# A nanobody on the helices of a hemerythrin-like protein

The surface covered by this nanobody was formed by neighbouring helices of a hemerythrin-like domain-containing protein from Polyangia. It was largely nonpolar, with charged side chains along one helix. Every structure and outcome described here was computed, and none was measured in an assay.

The target, possibly a single domain of the protein: MTDPFALHHDGLVQVHRALSGAFATVIAAPDLPHIIPAARTAAGFLNGHHMMESEVLFPGLRKRARLRSTDVGFLDACDREHHELHLLNERLLAAATAPHPAKIAIVSLARDIATHLAIHTKEEEAGLSPERLSEVISIEGFLEIGRELEDARARALAALGQQ

The starting nanobody: QVQLVESGGGLVQAGGSLRLSCAASGRIPDIMTVGWFRQAPGKERESVAAILWGVGSTHYADSVKGRFTISRDNSKNTVYLQMNSLKPEDTAVYYCAAGLFLPSYLGLRYDYWGQGTQVTVSS

A model of the two together, with the target as the first chain:
């Protein structure tokens, strides 16, 4: 049986690399017809990823894990960083939907997001390592969180099928 | 529901090229990831390349970087895998897959899979 902590961590790393690539694509886009849809999509990816973490994973850990004060502090810091990135993301979306969008403004916001994201994702990957998680939650407890993550993902997929 | 159909596989000599196509049955939502996977006999299926549909950003396995290129054509709802400098170890059944750009407990999950297309690279 594959280690569920390692499976989750591998998926987390893959998503974080893809998010980094999405914002790099926004920054490198040649013109408004390319940058506007890229920015909307990259922002949507980031919002969806952080919603899964802050609304499903972290509450699951707070409920089911035996967290030490440093673990609580880590999760609190991640939630604050998610909020800060969300505010930048809202500014990016507003810039991309403005009546007269400016490429330079969109690139500037995407660069700010990319910089904050690079630091945030490295710290998050370390703090959610298989070693760290195994210290505070049982495999059975983590599998319960895994089911909640799969259920939330399935609802998101079903919602897309209706649009 | 997205249905995926691969084409373009075949027999090619080492050093040669092939281009695989993956046609989707309808519009691919912008937040989907589309990827190519391969499975050689007796081996586990492995990720080869992926593209985030709405953005167009790409990711590659180390073993294919610089040789393979994933791309998309939005108007045809089609993803391509251009495979250059092919090696015998690239021999496998290649699968196209699509899924939400979100991790799951089991890693990145792909919800829709094609039937596969055989690629054989002779030495």

Residues are numbered sequentially along each chain, not by an antibody scheme. At the start, the binder's CDR1 and CDR2 loops met at the target's Phe45, while CDR3 stretched from the target's Leu7 and Val15 across to Glu150, Arg153 and Leu157. Each design was made from, and compared with, the best one so far, called the reference. Changes came in pairs, so neither partner could be judged alone.

## The Phe45 patch and the middle of CDR3

Design 1 put valine in place of both Ile31 in CDR1 and Leu52 in CDR2, and predicted binding deteriorated. Both original side chains had rested against the target's Phe45, with Ile31 also reaching Leu160 and Leu52 reaching Ala18. The variant could not be placed reliably on the target. Valine is one carbon smaller than either, so the pair may have left the aromatic ring poorly covered.

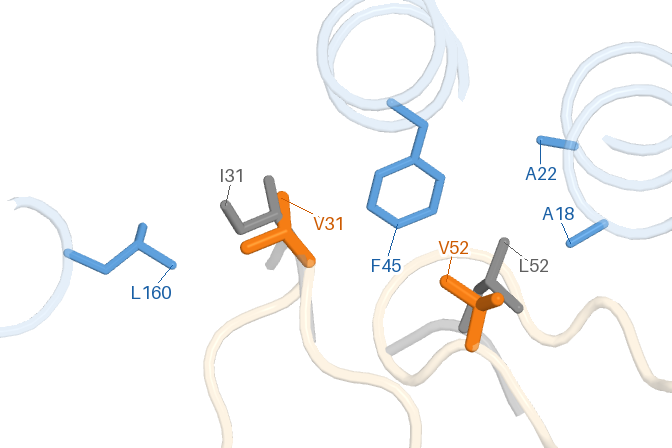
Valine in place of binder Ile31 and Leu52 near target Ala18, Phe45 and Leu160, with old side chains gray, new ones orange and target residues blue. Only one of the repeated predictions is pictured each time, with dashes for its possible hydrogen bonds; a bond that most other predictions lack is treated as absent in the text.

In design 2, serine in place of Pro103 and glutamate in place of Arg109, both in CDR3, appeared to boost predicted binding greatly. Pro103 had lain against the target's Gly11 and Val15, whereas Ser103 met Met52. Arg109 had formed a salt bridge with the target's Glu150 and a backbone hydrogen bond to Arg153, whose like charge lay close by. Glu109 held no lasting contact.

Elsewhere, the binder's Leu102 gained a backbone hydrogen bond to the target's His49, and Asp30 and Met32 reached Thr41 and Leu157, although some contacts with Ala18, Leu19 and Phe45 lapsed. Removing the proline ring may have let CDR3 settle differently. This design became the reference.

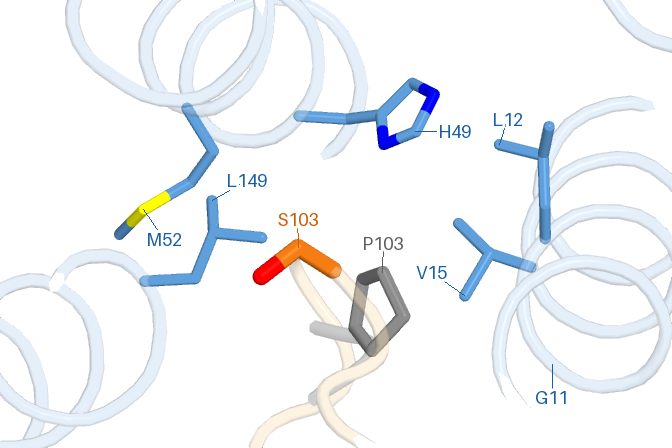
Serine in place of binder Pro103, with target Gly11, Val15, His49 and Met52.

## Leu100, Gly54 and the flanks of the site

The main point about design 3, with tryptophan in place of Met32 and tyrosine in place of Leu100, was that it sharply weakened the modelled interaction. In the reference, Met32 of CDR1 touched the target's Leu157. Leu100 of CDR3 lay against Ala156, Leu157 and Leu160 and made a backbone hydrogen bond to Arg153. No dependable complex emerged for the variant, perhaps because two rigid aromatic groups could not share the space beside that helix.

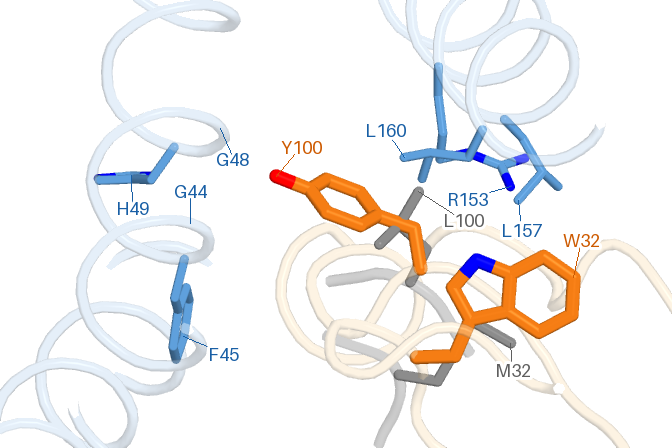
Tyrosine in place of binder Leu100 and tryptophan in place of Met32, with target Phe45, Arg153, Leu157 and Leu160.

Design 4, with tyrosine in place of Gly54 and valine in place of Leu100, seemed to hurt predicted binding badly. Gly54, in CDR2, had only grazed the target's Pro37, Ala38 and Thr41, and the variant's position was uncertain. A large ring may not have fitted there, and valine may have been too short for the nonpolar patch that Leu100 had covered.

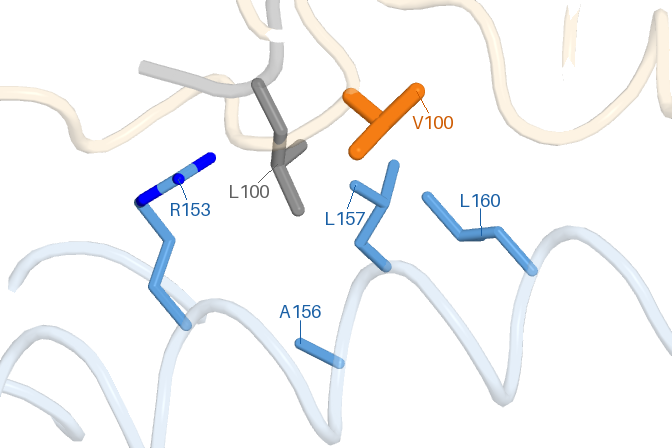
Valine in place of binder Leu100, laid onto the earlier design's pose, with target Arg153, Ala156, Leu157 and Leu160.

With aspartate in place of Gly54 and valine in place of Leu108, design 5 fell far below the reference in predicted binding. Leu108 of CDR3 had rested on the target's Gly11 and Gln14, and again no trustworthy arrangement was found. Valine offered less reach, while aspartate added both volume and charge where the binder had carried no side chain. Either could have been responsible.

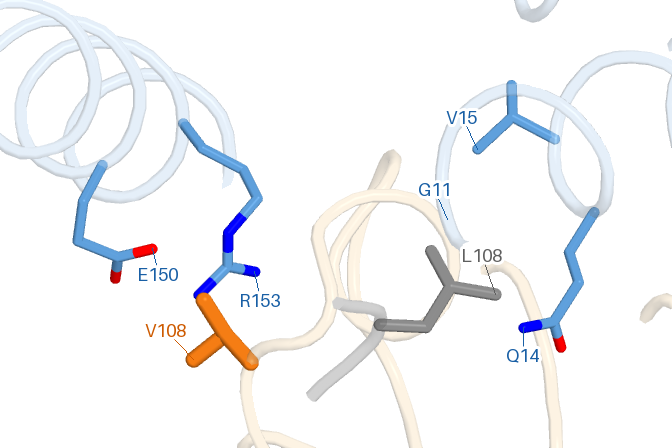
Valine in place of binder Leu108, laid onto the earlier design's pose, with target Gly11, Gln14 and Val15.

In design 6, valine in place of Ile31 and arginine in place of Tyr112 appeared to compromise predicted binding severely. Ile31 had touched the target's Leu160, and Tyr112 of CDR3 had touched Leu157. The variant did not dock convincingly. One change shortened a nonpolar side chain and the other replaced a ring with a charge, so both plausibly reduced the cover over these leucines.

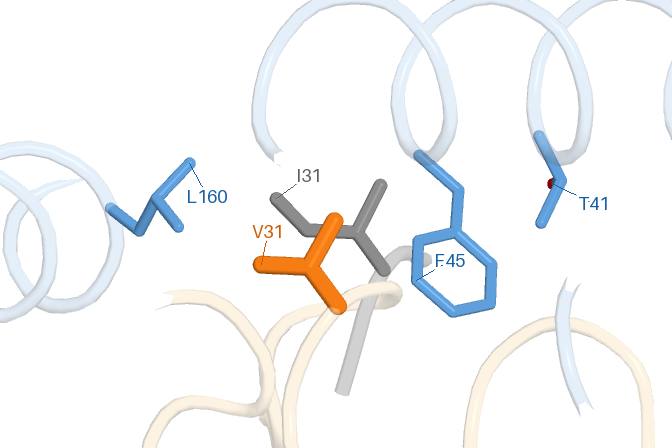
Valine in place of binder Ile31, with target Thr41, Phe45 and Leu160.

## CDR3 from Leu100 to Ser104, and the neighbouring loops

Design 7 had serine in place of Pro29 and proline in place of Ser103, and its predicted interaction was much weaker. Pro29 of CDR1 had leaned on the target's Leu160, but Ser29 found no regular partner. Ser103 had touched Met52, whereas the restored proline met Gly48, Met51, Met52 and Ala156 and made a backbone hydrogen bond to Arg153.

The whole binder had shifted, however, and its Asp30, Ile31 and Met32 lost their contacts with the target's Thr41, Leu160 and Leu157. Richer contacts at one position thus came with a poorer design. Together with design 2, this suggested that proline at 103 favoured a less suitable fit.

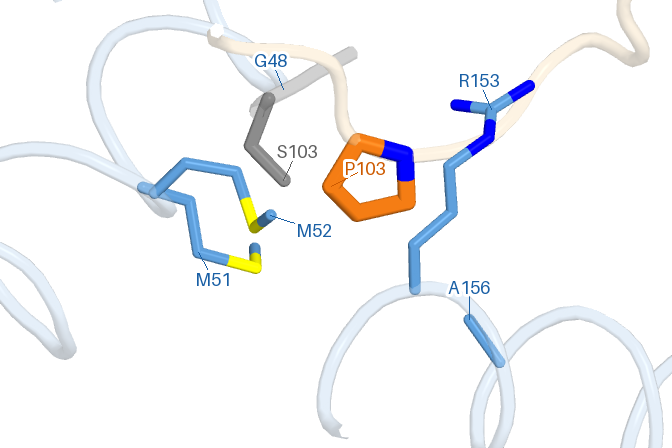
Proline in place of binder Ser103, with the old binder laid onto the new pose, near target Gly48, Met51, Met52 and Arg153.

Design 8, with valine in place of Gly54 and arginine in place of Ser104, looked very harmful to predicted binding. Ser104 had sat against the target's Gly11, where a helix offers almost bare backbone, and the variant had no well-defined placement. Arginine was probably too large for such a close approach, and valine may have crowded the target near Ala38.

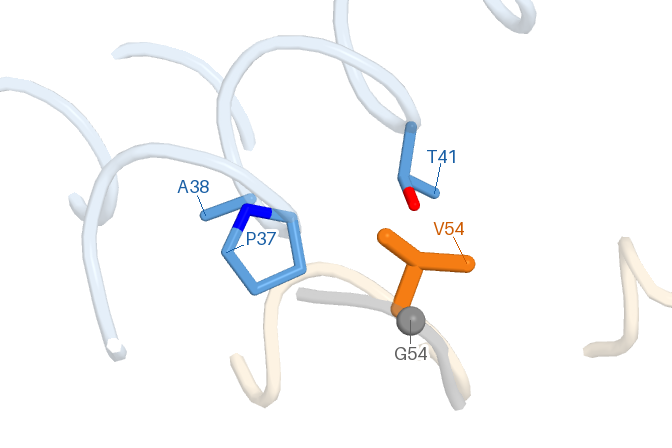
Valine in place of binder Gly54, laid onto the earlier design's pose, with target Pro37, Ala38 and Thr41.

Design 9 put methionine in place of Leu100 and alanine in place of Leu102, and predicted binding deteriorated steeply. Met100 kept the backbone hydrogen bond to the target's Arg153 and lay against Arg153, Ala156 and Leu157, but no longer reached Leu160. Leu102 had covered the target's Gly48 and Met52 and hydrogen bonded through its backbone to His49. Ala102 merely brushed the first two and lacked that bond. The binder's Phe101 gained contact with Phe45, which apparently did not make up for the lost packing.

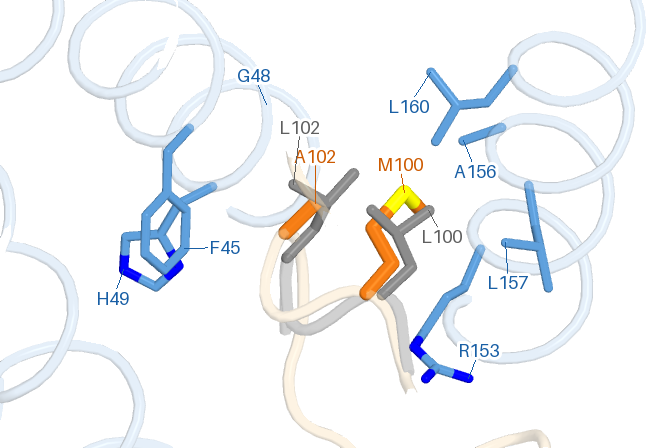
Methionine in place of binder Leu100 and alanine in place of Leu102, with target Gly48, His49, Arg153 and Leu160.

In design 10, tyrosine in place of Gly54 and isoleucine in place of Leu100 appeared to undermine predicted binding heavily. The model could not settle on a complex. Isoleucine matches leucine in size but branches nearer the backbone, which may have spoiled the fit against the target's Ala156, Leu157 and Leu160. The tyrosine, shared with design 4, could equally have explained both results.

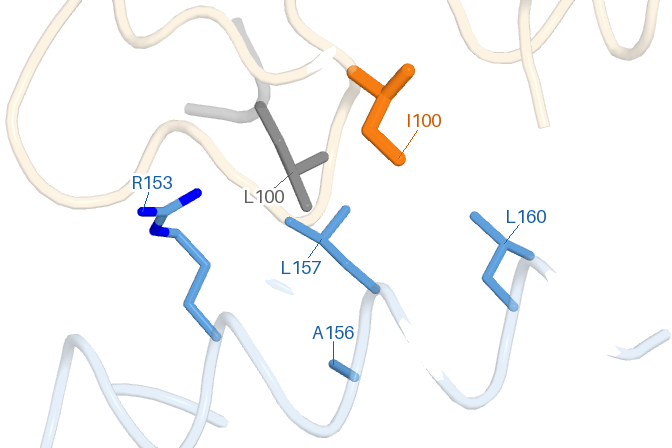
Isoleucine in place of binder Leu100, with target Arg153, Ala156, Leu157 and Leu160.

The main point about design 11, with proline in place of both Ile31 and Ser104, was that it greatly weakened the modelled interaction. These residues had touched the target's Leu160 and Gly11 respectively, and no credible docking remained. Proline restricts the backbone and removes its amide hydrogen, so either loop may have been bent out of shape.

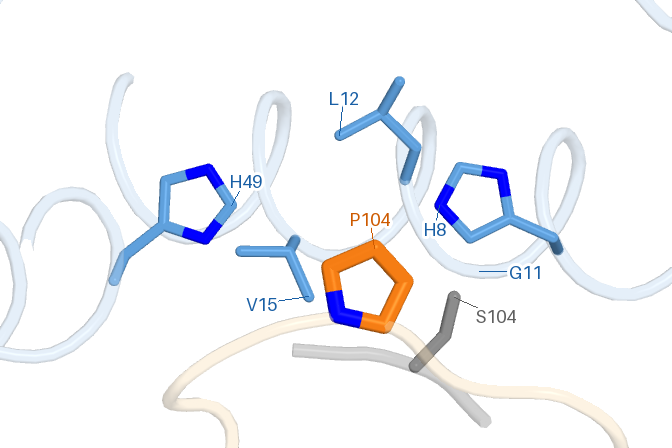
Proline in place of binder Ser104, with target His8, Gly11, Leu12 and Val15.

## CDR1 and CDR2 around Thr41, Phe45 and Leu160

Design 12, with tyrosine in place of Pro29 and phenylalanine in place of Val55, seemed to damage predicted binding badly. Val55 of CDR2 had nestled among the target's Ala22, Thr25, Ala38 and Thr41, and Pro29 had met Leu160. The variant's placement was unreliable. A hollow that suited valine may have been too shallow for a phenyl ring, and CDR1 also lost the stiffness of its proline.

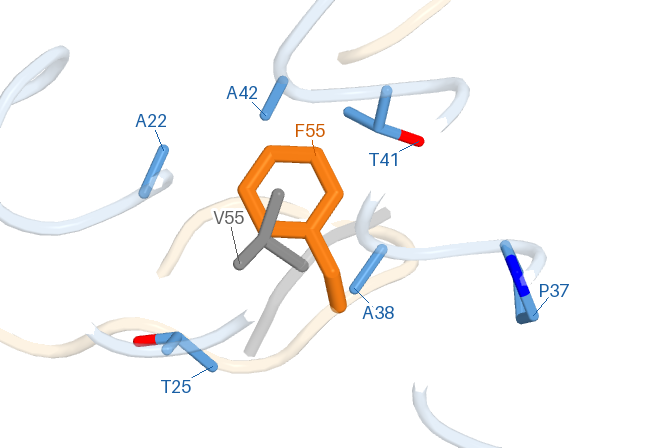
Phenylalanine in place of binder Val55, laid onto the earlier design's pose, with target Ala22, Thr25, Ala38 and Thr41.

With glutamate in place of Pro29 and arginine in place of Leu52, design 13 dropped far below the reference in predicted binding. The original residues had touched the target's Leu160 and Phe45 respectively, and the variant yielded no convincing complex. Both changes brought a charge to a nonpolar contact, where shedding water would probably have been costly.

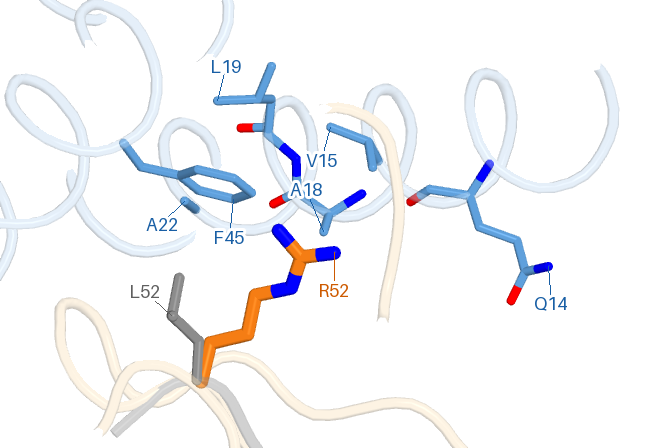
Arginine in place of binder Leu52, laid onto the earlier design's pose, with target Val15, Ala18, Leu19 and Phe45.

In design 14, leucine in place of Ile31 and glycine in place of Ser104 appeared to improve predicted binding. Ile31 had touched only the target's Leu160, whereas Leu31 also reached Gly44 and Phase45's ring, bridging two helices. Ser104 had rested on Gly11, while Gly104 skimmed Leu7, His8, Gly11, Leu12 and Val15. The binder's Tyr105 gained the target's Leu149, and Tyr112 left Leu157. Leucine's more distant branch point and glycine's small size could each have eased the fit. Both changes were carried into the new reference.

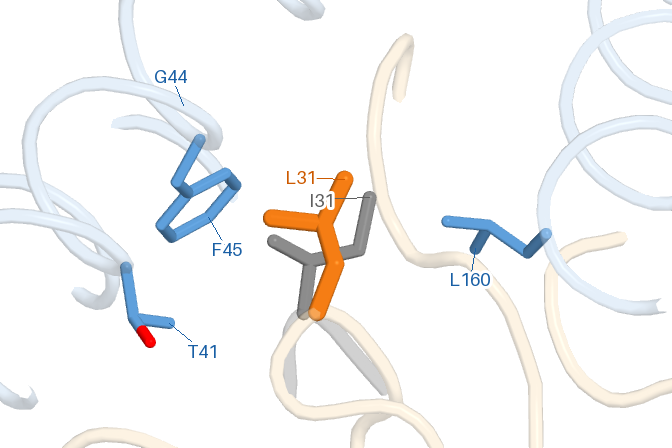
Leucine in place of binder Ile31, with target Thr41, Gly44, Phe45 and Leu160.

## The charged pair Glu150 and Arg153

Design 15 had asparagine in place of Thr33 and arginine in place of Glu109, and its predicted interaction was stronger. Neither residue at position 33 in CDR1 engaged the target consistently, so contacts did not explain any effect there. Glu109 had only grazed the target's Arg153. Arg109 recovered the salt bridge with Glu150 and lay against Arg153 despite their like charges. The binder's Leu108 gained Gln14, while Phe101 lost Gln14 and Val15, and Leu102 lost Phe45.

The salt bridge was a plausible source of the gain, which hinted that design 2 had owed more to its serine than to its glutamate. This design became the reference.

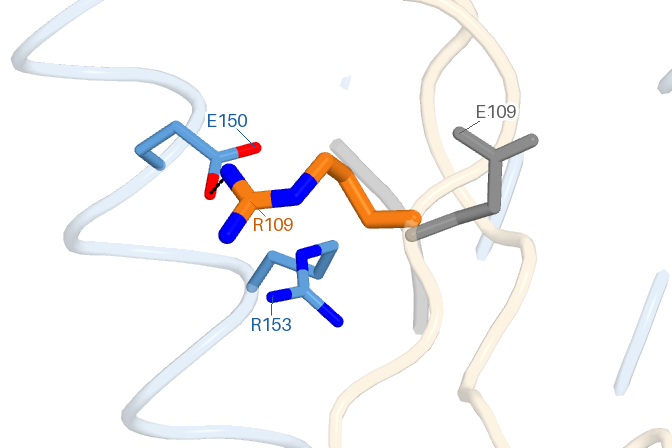
Arginine in place of binder Glu109, with target Glu150 and Arg153.

Design 16, with asparagine in place of Gly104 and alanine in place of Asp111, seemed to hurt predicted binding a great deal. Asp111 had formed a salt bridge with the target's Arg153 and lain against Leu157, whereas Ala111 only brushed Leu157. Asn104 kept faint contact with Leu7 and His8 but not with Gly11, Leu12 or Val15. The binder's Pro29, Tyr105 and Arg109 also lost packing against Leu160, Glu150 and Arg153, although Leu31 and Phe101 gained contacts. Losing the salt bridge and enlarging position 104 were both likely costs.

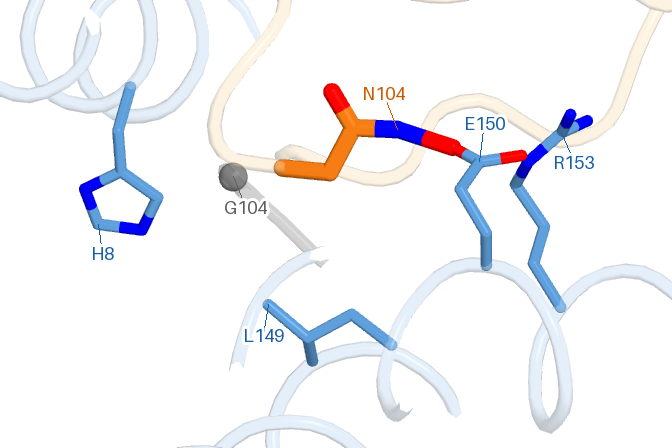
Asparagine in place of binder Gly104, with the old binder laid onto the new pose, near target His8, Leu149, Glu150 and Arg153.

Design 17 put tyrosine in place of Leu52 and phenylalanine in place of Arg109, and predicted binding deteriorated sharply. Leu52 had touched the target's Thr41 and Phe45, while Tyr52 touched Ala18 and Phe45. Phe109 lay against Glu150 but could not form a salt bridge. The binder's Ser57, His59 and Leu102 gained contacts, as Pro29, Asp30 and Val55 lost Leu160, Thr41 and Thr25. The larger ring at 52 may have displaced CDR1 and CDR2 just as CDR3 gave up a charge pair.

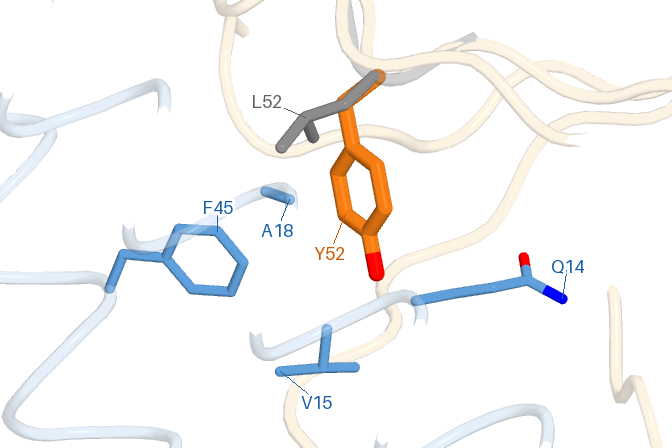
Tyrosine in place of binder Leu52, with the old binder laid onto the new pose, near target Gln14, Val15, Ala18 and Phe45.

## The interface as a whole

Design 15 was the best overall, with a confidently modelled interface and far better predicted binding than the start. It differed from the starting nanobody at Leu31, Asn33, Ser103 and Gly104, position 109 having returned to arginine.

Its sequence: QVQLVESGGGLVQAGGSLRLSCAASGRIPDLMNVGWFRQAPGKERESVAAILWGVGSTHYADSVKGRFTISRDNSKNTVYLQMNSLKPEDTAVYYCAAGLFLSGYLGLRYDYWGQGTQVTVSS

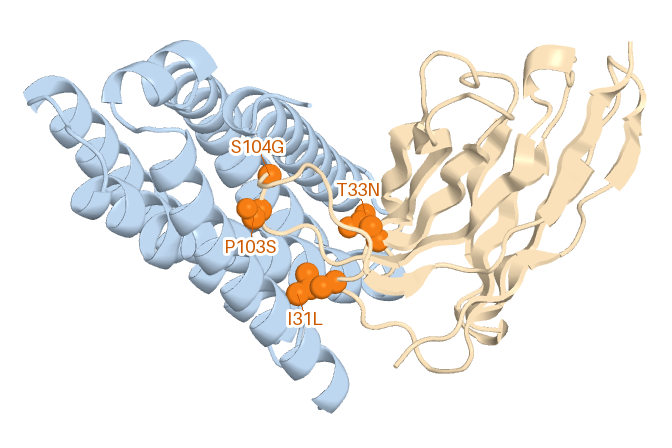
The final complex, with the target pale blue, the binder pale orange and side chains that differ from the start as orange spheres.

Within the limits of paired changes, the predictions favoured medium-sized nonpolar side chains across the centre of the site. Binder Leu31, Leu52 and Phe101 covered the target's Phe45, while Pro29, Met32 and Leu100 covered Leu157 and Leu160. Binder Leu102 lay over Gly48 and Met52, Val55 sat among small residues around Ala22 and Thr41, and Tyr105 and Leu108 lined the target near Leu149 and Val15.

They also favoured complementary charges, with binder Arg109 facing the target's Glu150 and Asp111 facing Arg153, along with glycine at binder positions 54 and 104 and serine rather than proline at 103. The changes to avoid, as predicted, were shortening the contacting leucines, replacing Pro29, adding bulk where the loops ran close to a helix, and putting charges or larger rings into the nonpolar contacts.